# Fitting a minibinder to an EthD domain-containing protein

The starting design is a 65-residue minibinder whose second and third helices rest against an EthD domain-containing protein from Microbacteriaceae.

Target: MSAETPSDTHTKDAKMTDAVTPDLQAESALAIRESLITLVNSVDGRDDEFRTWYWGTHVQEVLALPGFIGARTLRLSEEPGGAAPFRYATIYEVEGSASDARNRMFSSGLSTSDAMDLSAMIVAPFTPSAV

Starting design: SVPEQIKEIYELLAELEKVAKEKGVSPTVVSQFHDMAELHIELGDEKLLANAIRILKLLIKQIRQ

Backbone model:
């Protein structure tokens, strides 16, 4: 099986150039990386439903939006014995302005879940601190 | 329609502020949804406005429970 169809070794040219156009690499290493940090909770008693959607669907939809480079998903490291204000966090690495990334997150029609407690949701942009 | 949707959003934002104060929901959460709603009003897209309305209604319902 041929891994490629080299009828013209550049058939994937728009794609090769696509895939790794030489100029795509230039700026990432020098860019300041802002972060969009989310703090969220499930509706009480619906943690499993929330986790399945949040990690299995929602984070992936966000990472597909323009300017979202990566995500570090976190959950509270102690068992919540009472009403923890949020049990989950995500740190998104973004290109450019995290405020603009938040606007794209809010306006892109991403899937939702009734298992997410909207009253506990914080989504806030952060920029690297000198210290 | 867009004008009717925008009117409904402002009515929902007023209700949200009221129920959030009654239930002790953080002003930061309320402000965030206000800003989200204003973004959708600025964009003026009927589908986005309908989604904003749905989200505000769900939020208010969750707060009242």
């Amino acid at each position: 099986m041929s891994a490629e169809t080299p009828s013209d070794t550049h058939t994937k040219d728009a794609k090769m150039t696509d895939a790794v156009t030489p100029d795509l690499q230039a700026e990432s290493a020098l860019a300041i990386r802002e972060s969009l940090i989310t703090l969220v909770n499930s509706v009480d008693g619906r943690d499993d439903e929330f986790r399945t959607w949040y990690w299995g669907t929602h984070v992936q939809e966000v990472l597909a939006l323009p300017g979202f480079i990566g995500a570090r998903t976190l959950r509270l490291s102690e068992e919540p014995g009472g009403a923890a204000p949020f049990r989950y966090a995500t740190i998104y690495e973004v290109e450019g302005s995290a405020s603009d990334a938040r606007n794209r997150m809010f306006s892109s029609g991403l899937s939702t879940s009734d298992a997410m407690d909207l009253s506990a949701m914080i989504v806030a942009p952060f920029t690297p601190s000198a210290v | 329609s867009v004008p009717e949707q925008i009117k409904e959003i402002y009515e929902l934002l007023a209700e949200l502020e009221k129920v959030a104060k009654e239930k002790g929901v953080s002003p930061t959460v309320v402000s965030q949804f206000h800003d989200m709603a204003e973004l959708h009003i600025e964009l003026g897209d009927e589908k986005l406005l309908a989604n904003a309305i749905r989200i505000l209604k769900l939020l208010i319902k969750q707060i009242r429970q």

Helix 2 covers the target's helical Phe106 and reaches a strand at Ile122, while helix 3 follows the target's loop around Leu118. All structures and changes in binding come from a model that predicts and rates each interface, not from measurement. Each variant is compared with the template, the best design so far.

## Variant 1

Q: On helix 2, Gln32 touches target Phe106 and Ile122 and hydrogen-bonds to the Met121 and Val123 backbone. Binder Leu39 touches target Asn103. What do Q32L and L39T do?

A: They are expected to hurt. Leu32 touches target Phe106, Met121 and Val123 without hydrogen bonds, and Thr39 shifts to target Ser107. A bulky nonpolar group may suit that polar backbone poorly.

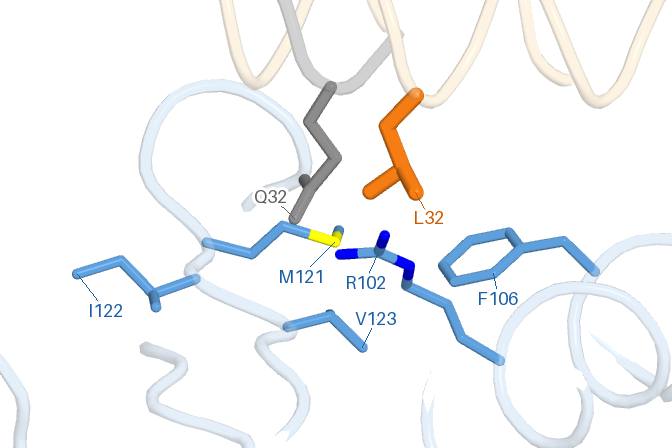
Q32L (old side chain gray, new orange) is shown with target Phe106, Met121, Ile122 and Val123 (blue). Only one of the repeated predictions is pictured each time, with dashes for its possible hydrogen bonds; only those that persist from model to model count as bonds in the text.

## Variant 2

Q: Leu39 meets target Asn103, and helix 3's Leu58 meets target Leu118. How do L39T and L58E fare?

A: The pair is computed to be strongly unfavorable, although both contacts persist. Placing a charge against the target's hydrophobic Leu118 is a likely cost.

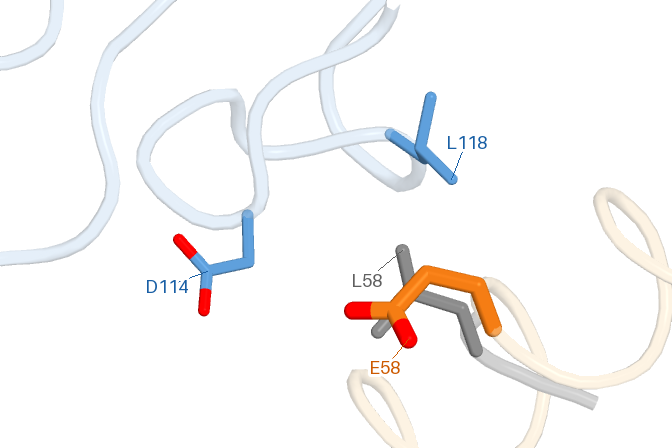
L58E is shown with target Asp114 and Leu118.

## Variant 3

Q: Helix 2's His40 hydrogen-bonds to the target's Phe106 backbone, while helix 3's Ile63 grazes target Ser119. What about H40W and I63S?

A: Little change is expected, and the template stays. Both new residues keep those contacts, tryptophan presumably through its ring NH, though Gln32 leaves target Phe106.

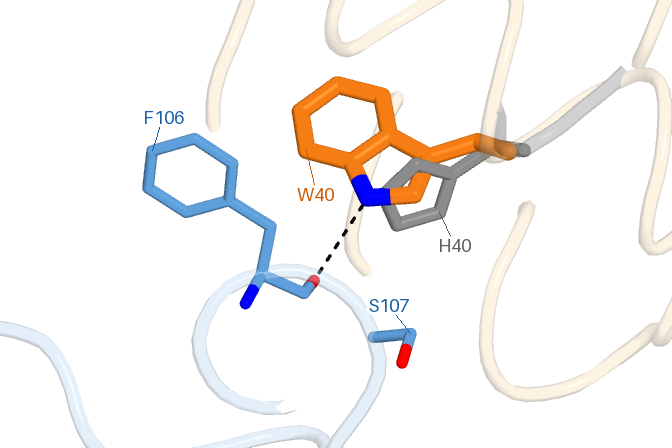
H40W appears beside target Phe106 and Ser107.

## Variant 4

Q: Neither Ile6 on helix 1 nor Asn51 on helix 3 touches the target consistently. What follows from I6K and N51Q?

A: They are expected to help, and both enter the template. Gln51 meets target Gly109 and hydrogen-bonds to the Leu110 backbone, probably thanks to its extra reach, while Lys6 makes no lasting contact. Leu39 gains target Ser107, and binder Arg54 loses its bond to target Thr112.

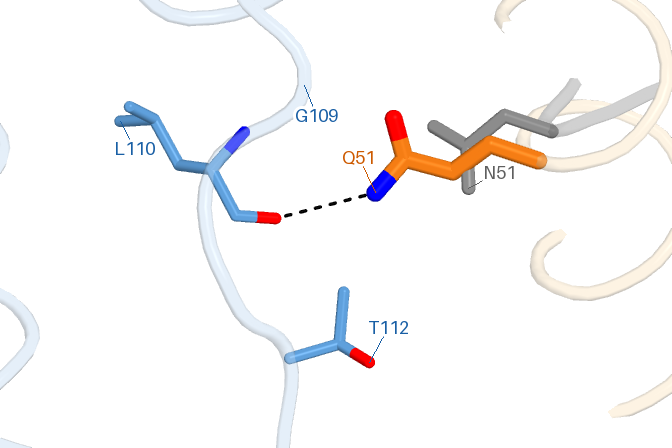
N51Q is shown with target Gly109, Leu110 and Thr112.

## Variant 5

Q: Helix 2's Phe33 lies against target Leu118 and Met121, and helix 3's Gln62 bonds to the target's Met116 and Leu118 backbone. How do F33M and Q62Y compare?

A: They are expected to hurt badly. The binder cannot be placed reliably, so no contacts explain the result.

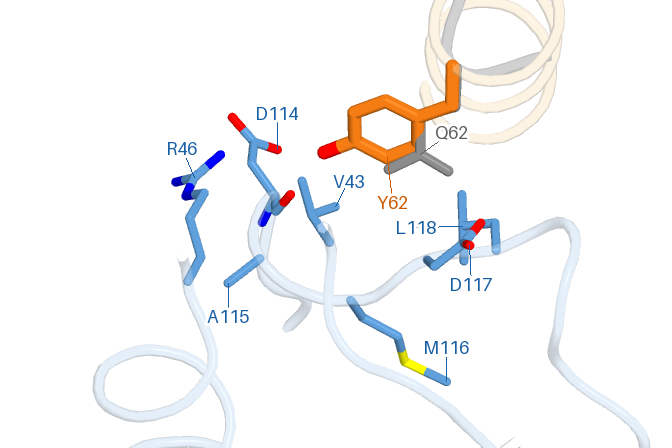
Q62Y, overlaid on the earlier pose, appears with target Met116, Asp117 and Leu118.

## Variant 6

Q: Leu39 touches target Asn103 and Ser107, and helix 3's Ile55 brushes target Thr112 and Leu118. What do L39W and I55T bring?

A: The result is computed to be unfavorable. Trp39 keeps only Asn103, and Thr55 brushes only Leu118. Thinner packing may be responsible.

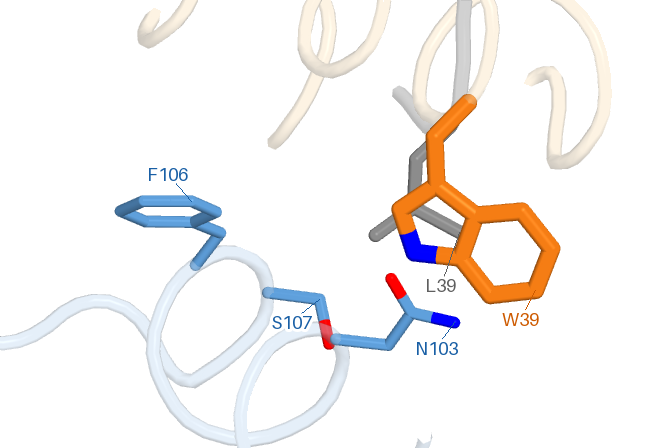
L39W is shown with target Asn103, Phe106 and Ser107.

## Variant 7

Q: Phe33 contacts target Leu118 and Met121, and Met36, a turn along, covers target Phe106. What happens with F33Y and M36E?

A: Together they are expected to hurt. Tyr33 adds a hydrogen bond to the target's Leu118 backbone, but Glu36 sets a carboxylate against aromatic Phe106, which probably outweighs it.

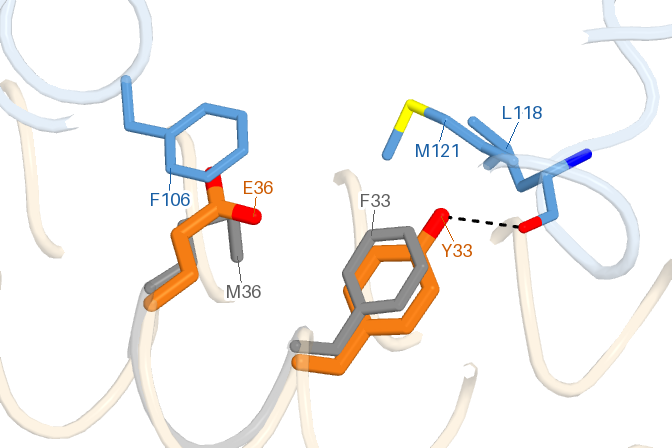
F33Y and M36E appear with target Phe106, Leu118 and Met121.

## Variant 8

Q: Leu39 meets target Asn103 and Ser107, while helix 3's Leu59 meets target Leu118 and Ser119. What about L39I and L59Q?

A: These substitutions are computed to be very unfavorable. Ile39 loses Ser107, and Gln59 loses Ser119 while bonding to Leu118's backbone. That bond may not repay burying an amide against a hydrophobic side chain.

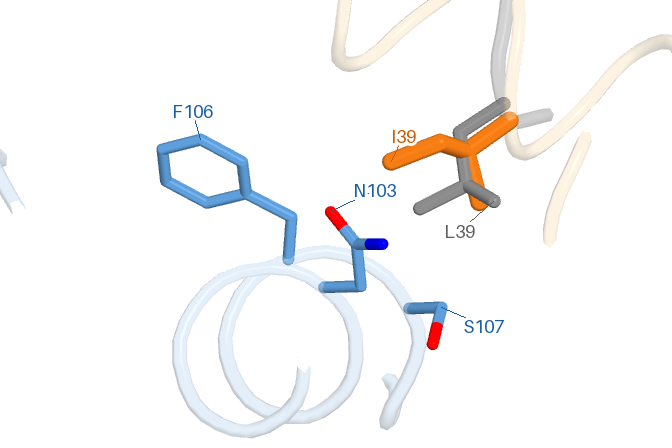
L39I appears beside target Asn103, Phe106 and Ser107.

## Variant 9

Q: Helix 2's Thr28 touches target Ile122, and Gln51 engages target Gly109 and Leu110. How do T28I and Q51N fare?

A: They are expected to hurt. Ile28 only grazes Ile122, and Asn51 loses the Leu110 backbone bond. This supports the value of glutamine's length without isolating it.

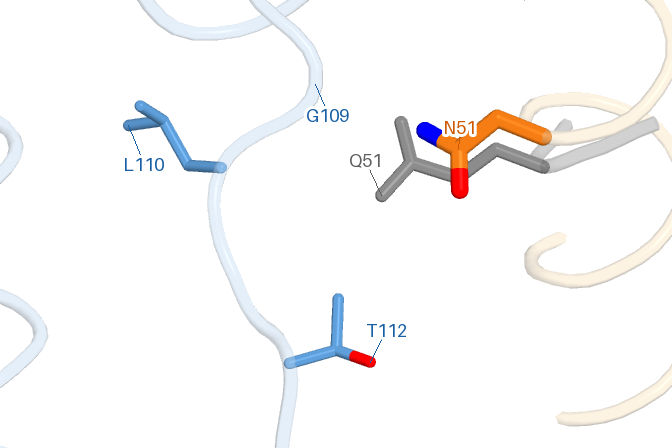
Q51N is shown with target Gly109, Leu110 and Thr112.

## Variant 10

Q: His40 bonds to the target backbone at Phe106, as Gln62 does at Met116 and Leu118. What do H40I and Q62F do?

A: The computed effect is strongly unfavorable, and no dependable pose emerges. Neither new side chain can form those hydrogen bonds, a plausible cause.

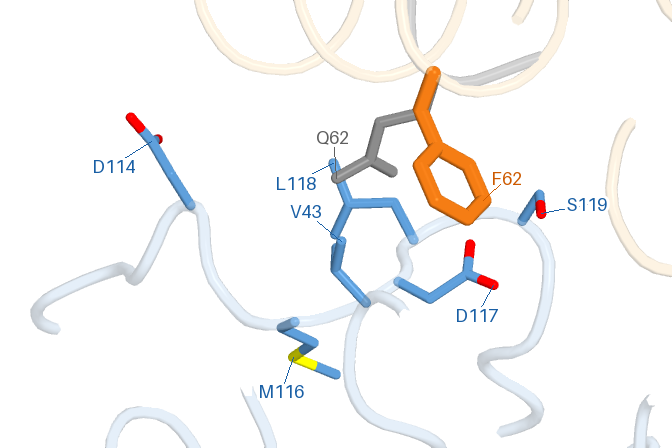
Q62F, overlaid on the earlier pose, appears with target Met116, Asp117 and Leu118.

## Variant 11

Q: Phe33 rests on target Leu118 and Met121, and His40 bonds to the target's Phe106 backbone. What follows from F33Y and H40R?

A: This pair is computed to be favorable and joins the template. Tyr33 keeps the ring's packing and bonds to Leu118's backbone, while Arg40 preserves histidine's bond. Binder Asp35 gains a salt bridge to target Arg102 and contact with Phe106. The added polar contacts probably contribute, though neither substitution is tested alone.

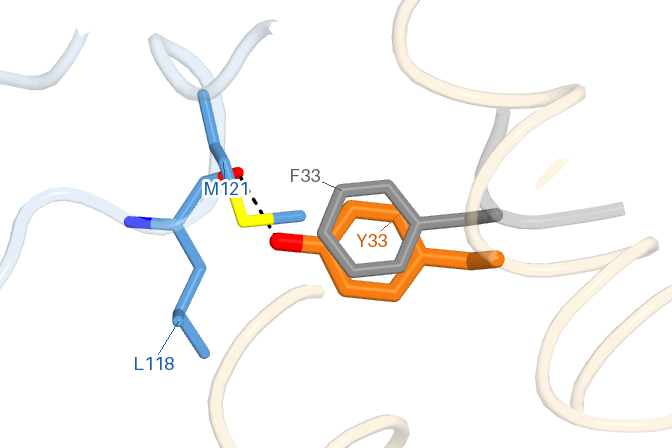
F33Y is shown with target Leu118 and Met121.

## Variant 12

Q: Gln32 bonds to the target's Met121 and Val123 backbone, and Leu58 touches target Asp114 and Leu118. How do Q32L and L58Y compare?

A: They are expected to hurt. Leu32 again forfeits the backbone bonds, and Tyr58 bonds to Asp114's backbone but leaves Leu118. Tyr33 also loses target Met121, so weaker hydrophobic packing may contribute.

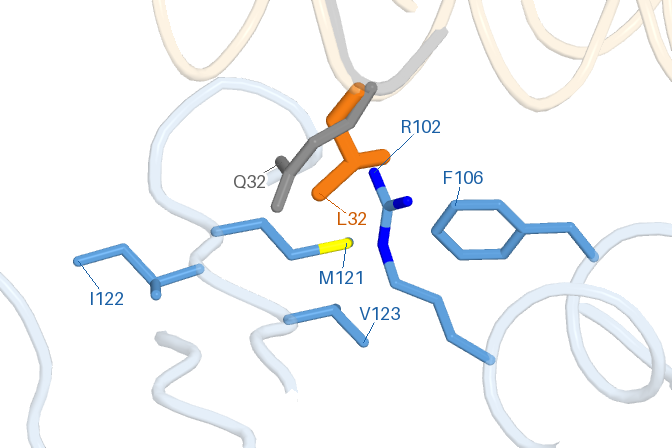
Q32L appears with target Phe106, Met121, Ile122 and Val123.

## Variant 13

Q: Gln51 engages target Gly109 and Leu110, and Leu59 contacts target Leu118 and Ser119. What about Q51I and L59V?

A: The change is computed to be unfavorable. Val59 keeps both partners, while Ile51 retains Gly109 but cannot bond to Leu110's backbone, the likelier cost.

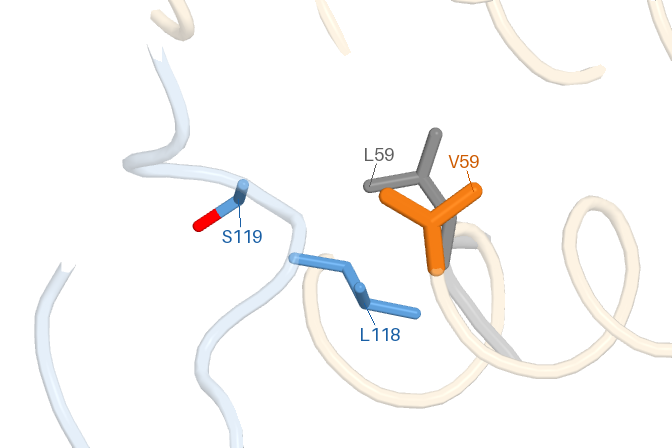
L59V appears beside target Leu118 and Ser119.

## Variant 14

Q: Met36 covers target Phe106, and Leu58 meets target Asp114 and Leu118. What happens with M36V and L58F?

A: They are expected to hurt greatly. The binder shifts, neither new residue holds a contact, and Asp35 loses its salt bridge. Valine may be too short, or phenylalanine too bulky.

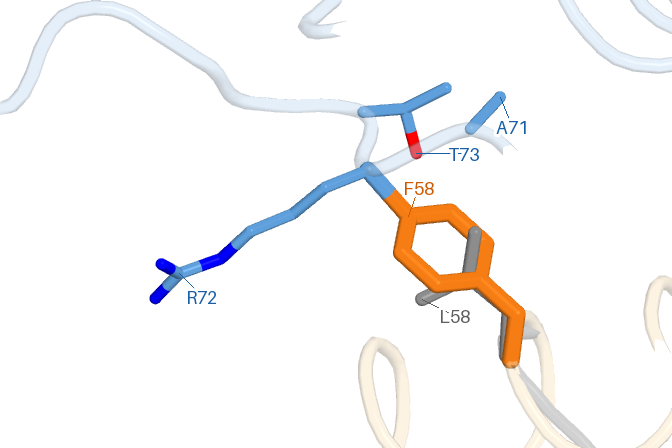
L58F, with the old binder overlaid on the new pose, appears with target Ala71, Arg72 and Thr73.

## Variant 15

Q: Gln32 bonds to the target backbone at Met121 and Val123, as Gln51 does at Leu110. What do Q32Y and Q51L bring?

A: The outcome is computed to be very unfavorable. Tyr32 packs broadly and keeps the Val123 bond, but the Met121 and Leu110 bonds vanish, along with Asp35's salt bridge. Added bulk apparently cannot replace them.

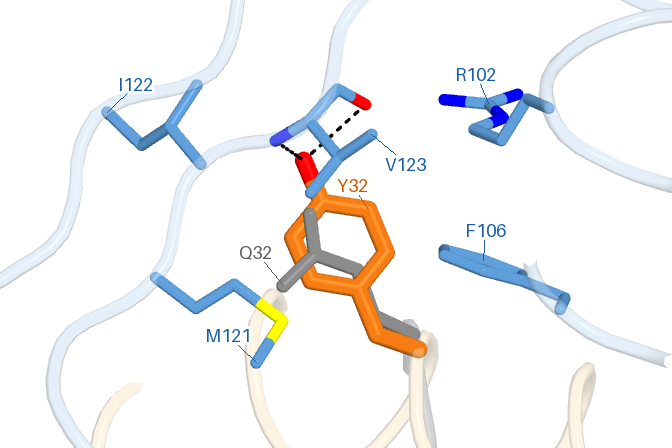
Q32Y is shown with target Arg102, Phe106, Met121 and Val123.

## Variant 16

Q: Gln32 spans target Phe106 and Met121 through Val123, while helix 2's Leu43 skims target Ser107. How do Q32A and L43Q fare?

A: They are computed to be roughly neutral, and the template stays. Ala32 keeps only Phe106, while Gln43 bonds to Ser107's backbone. Either the new bond offsets the losses, or position 32 tolerates a small residue better than a bulky one.

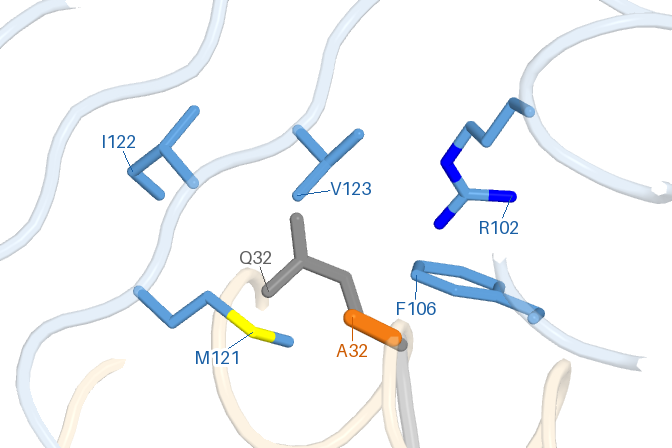
Q32A appears with target Phe106, Met121, Ile122 and Val123.

## Variant 17

Q: Leu43 skims target Ser107, and helix 3's Leu48 rests against it. What do L43I and L48Q do?

A: They are expected to hurt. Ile43 remains peripheral, and Gln48 trades packing for a bond to Ser107's backbone. Binder Asp35 and Leu39 both lose contact with target Phe106, which may outweigh the gain.

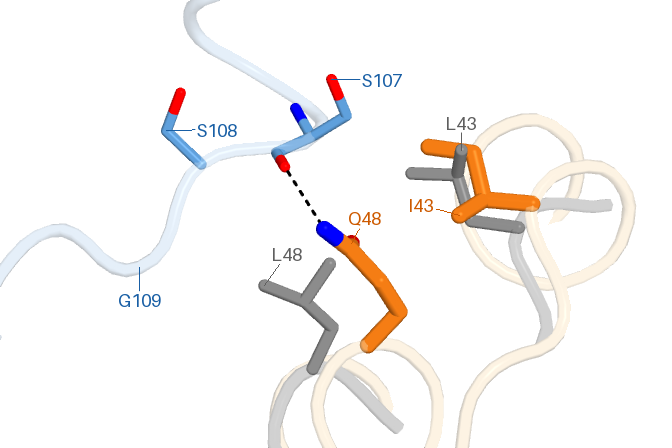
L48Q and L43I are shown with target Ser107, Ser108 and Gly109.

## What this target wants

The best design is variant 11, carrying I6K, F33Y, H40R and N51Q. It is predicted to bind far better than the start, with a confidently modelled interface.

Final design: SVPEQKKEIYELLAELEKVAKEKGVSPTVVSQYHDMAELRIELGDEKLLAQAIRILKLLIKQIRQ

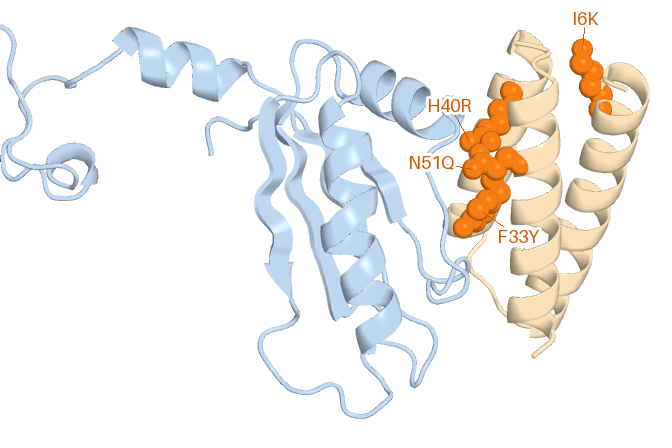
The final complex shows the target in pale blue, the binder in pale orange and the changed side chains as orange spheres.

The predictions favor hydrophobic cover for two target residues: binder Met36 and Leu39 over Phe106, and binder Leu58 and Leu59 over Leu118. Around these, they favor side chains that hydrogen-bond to the target's backbone, namely Gln32, Tyr33, Arg40, Gln51 and Gln62, with Asp35 pairing with target Arg102.

Because substitutions come in pairs, individual roles remain inferences. The predictions nonetheless argue against acidic residues at binder positions 36 and 58, glutamine at 48 and 59, rings at 58 and 62, bulky replacements at 32, and shorter or nonpolar side chains at 51.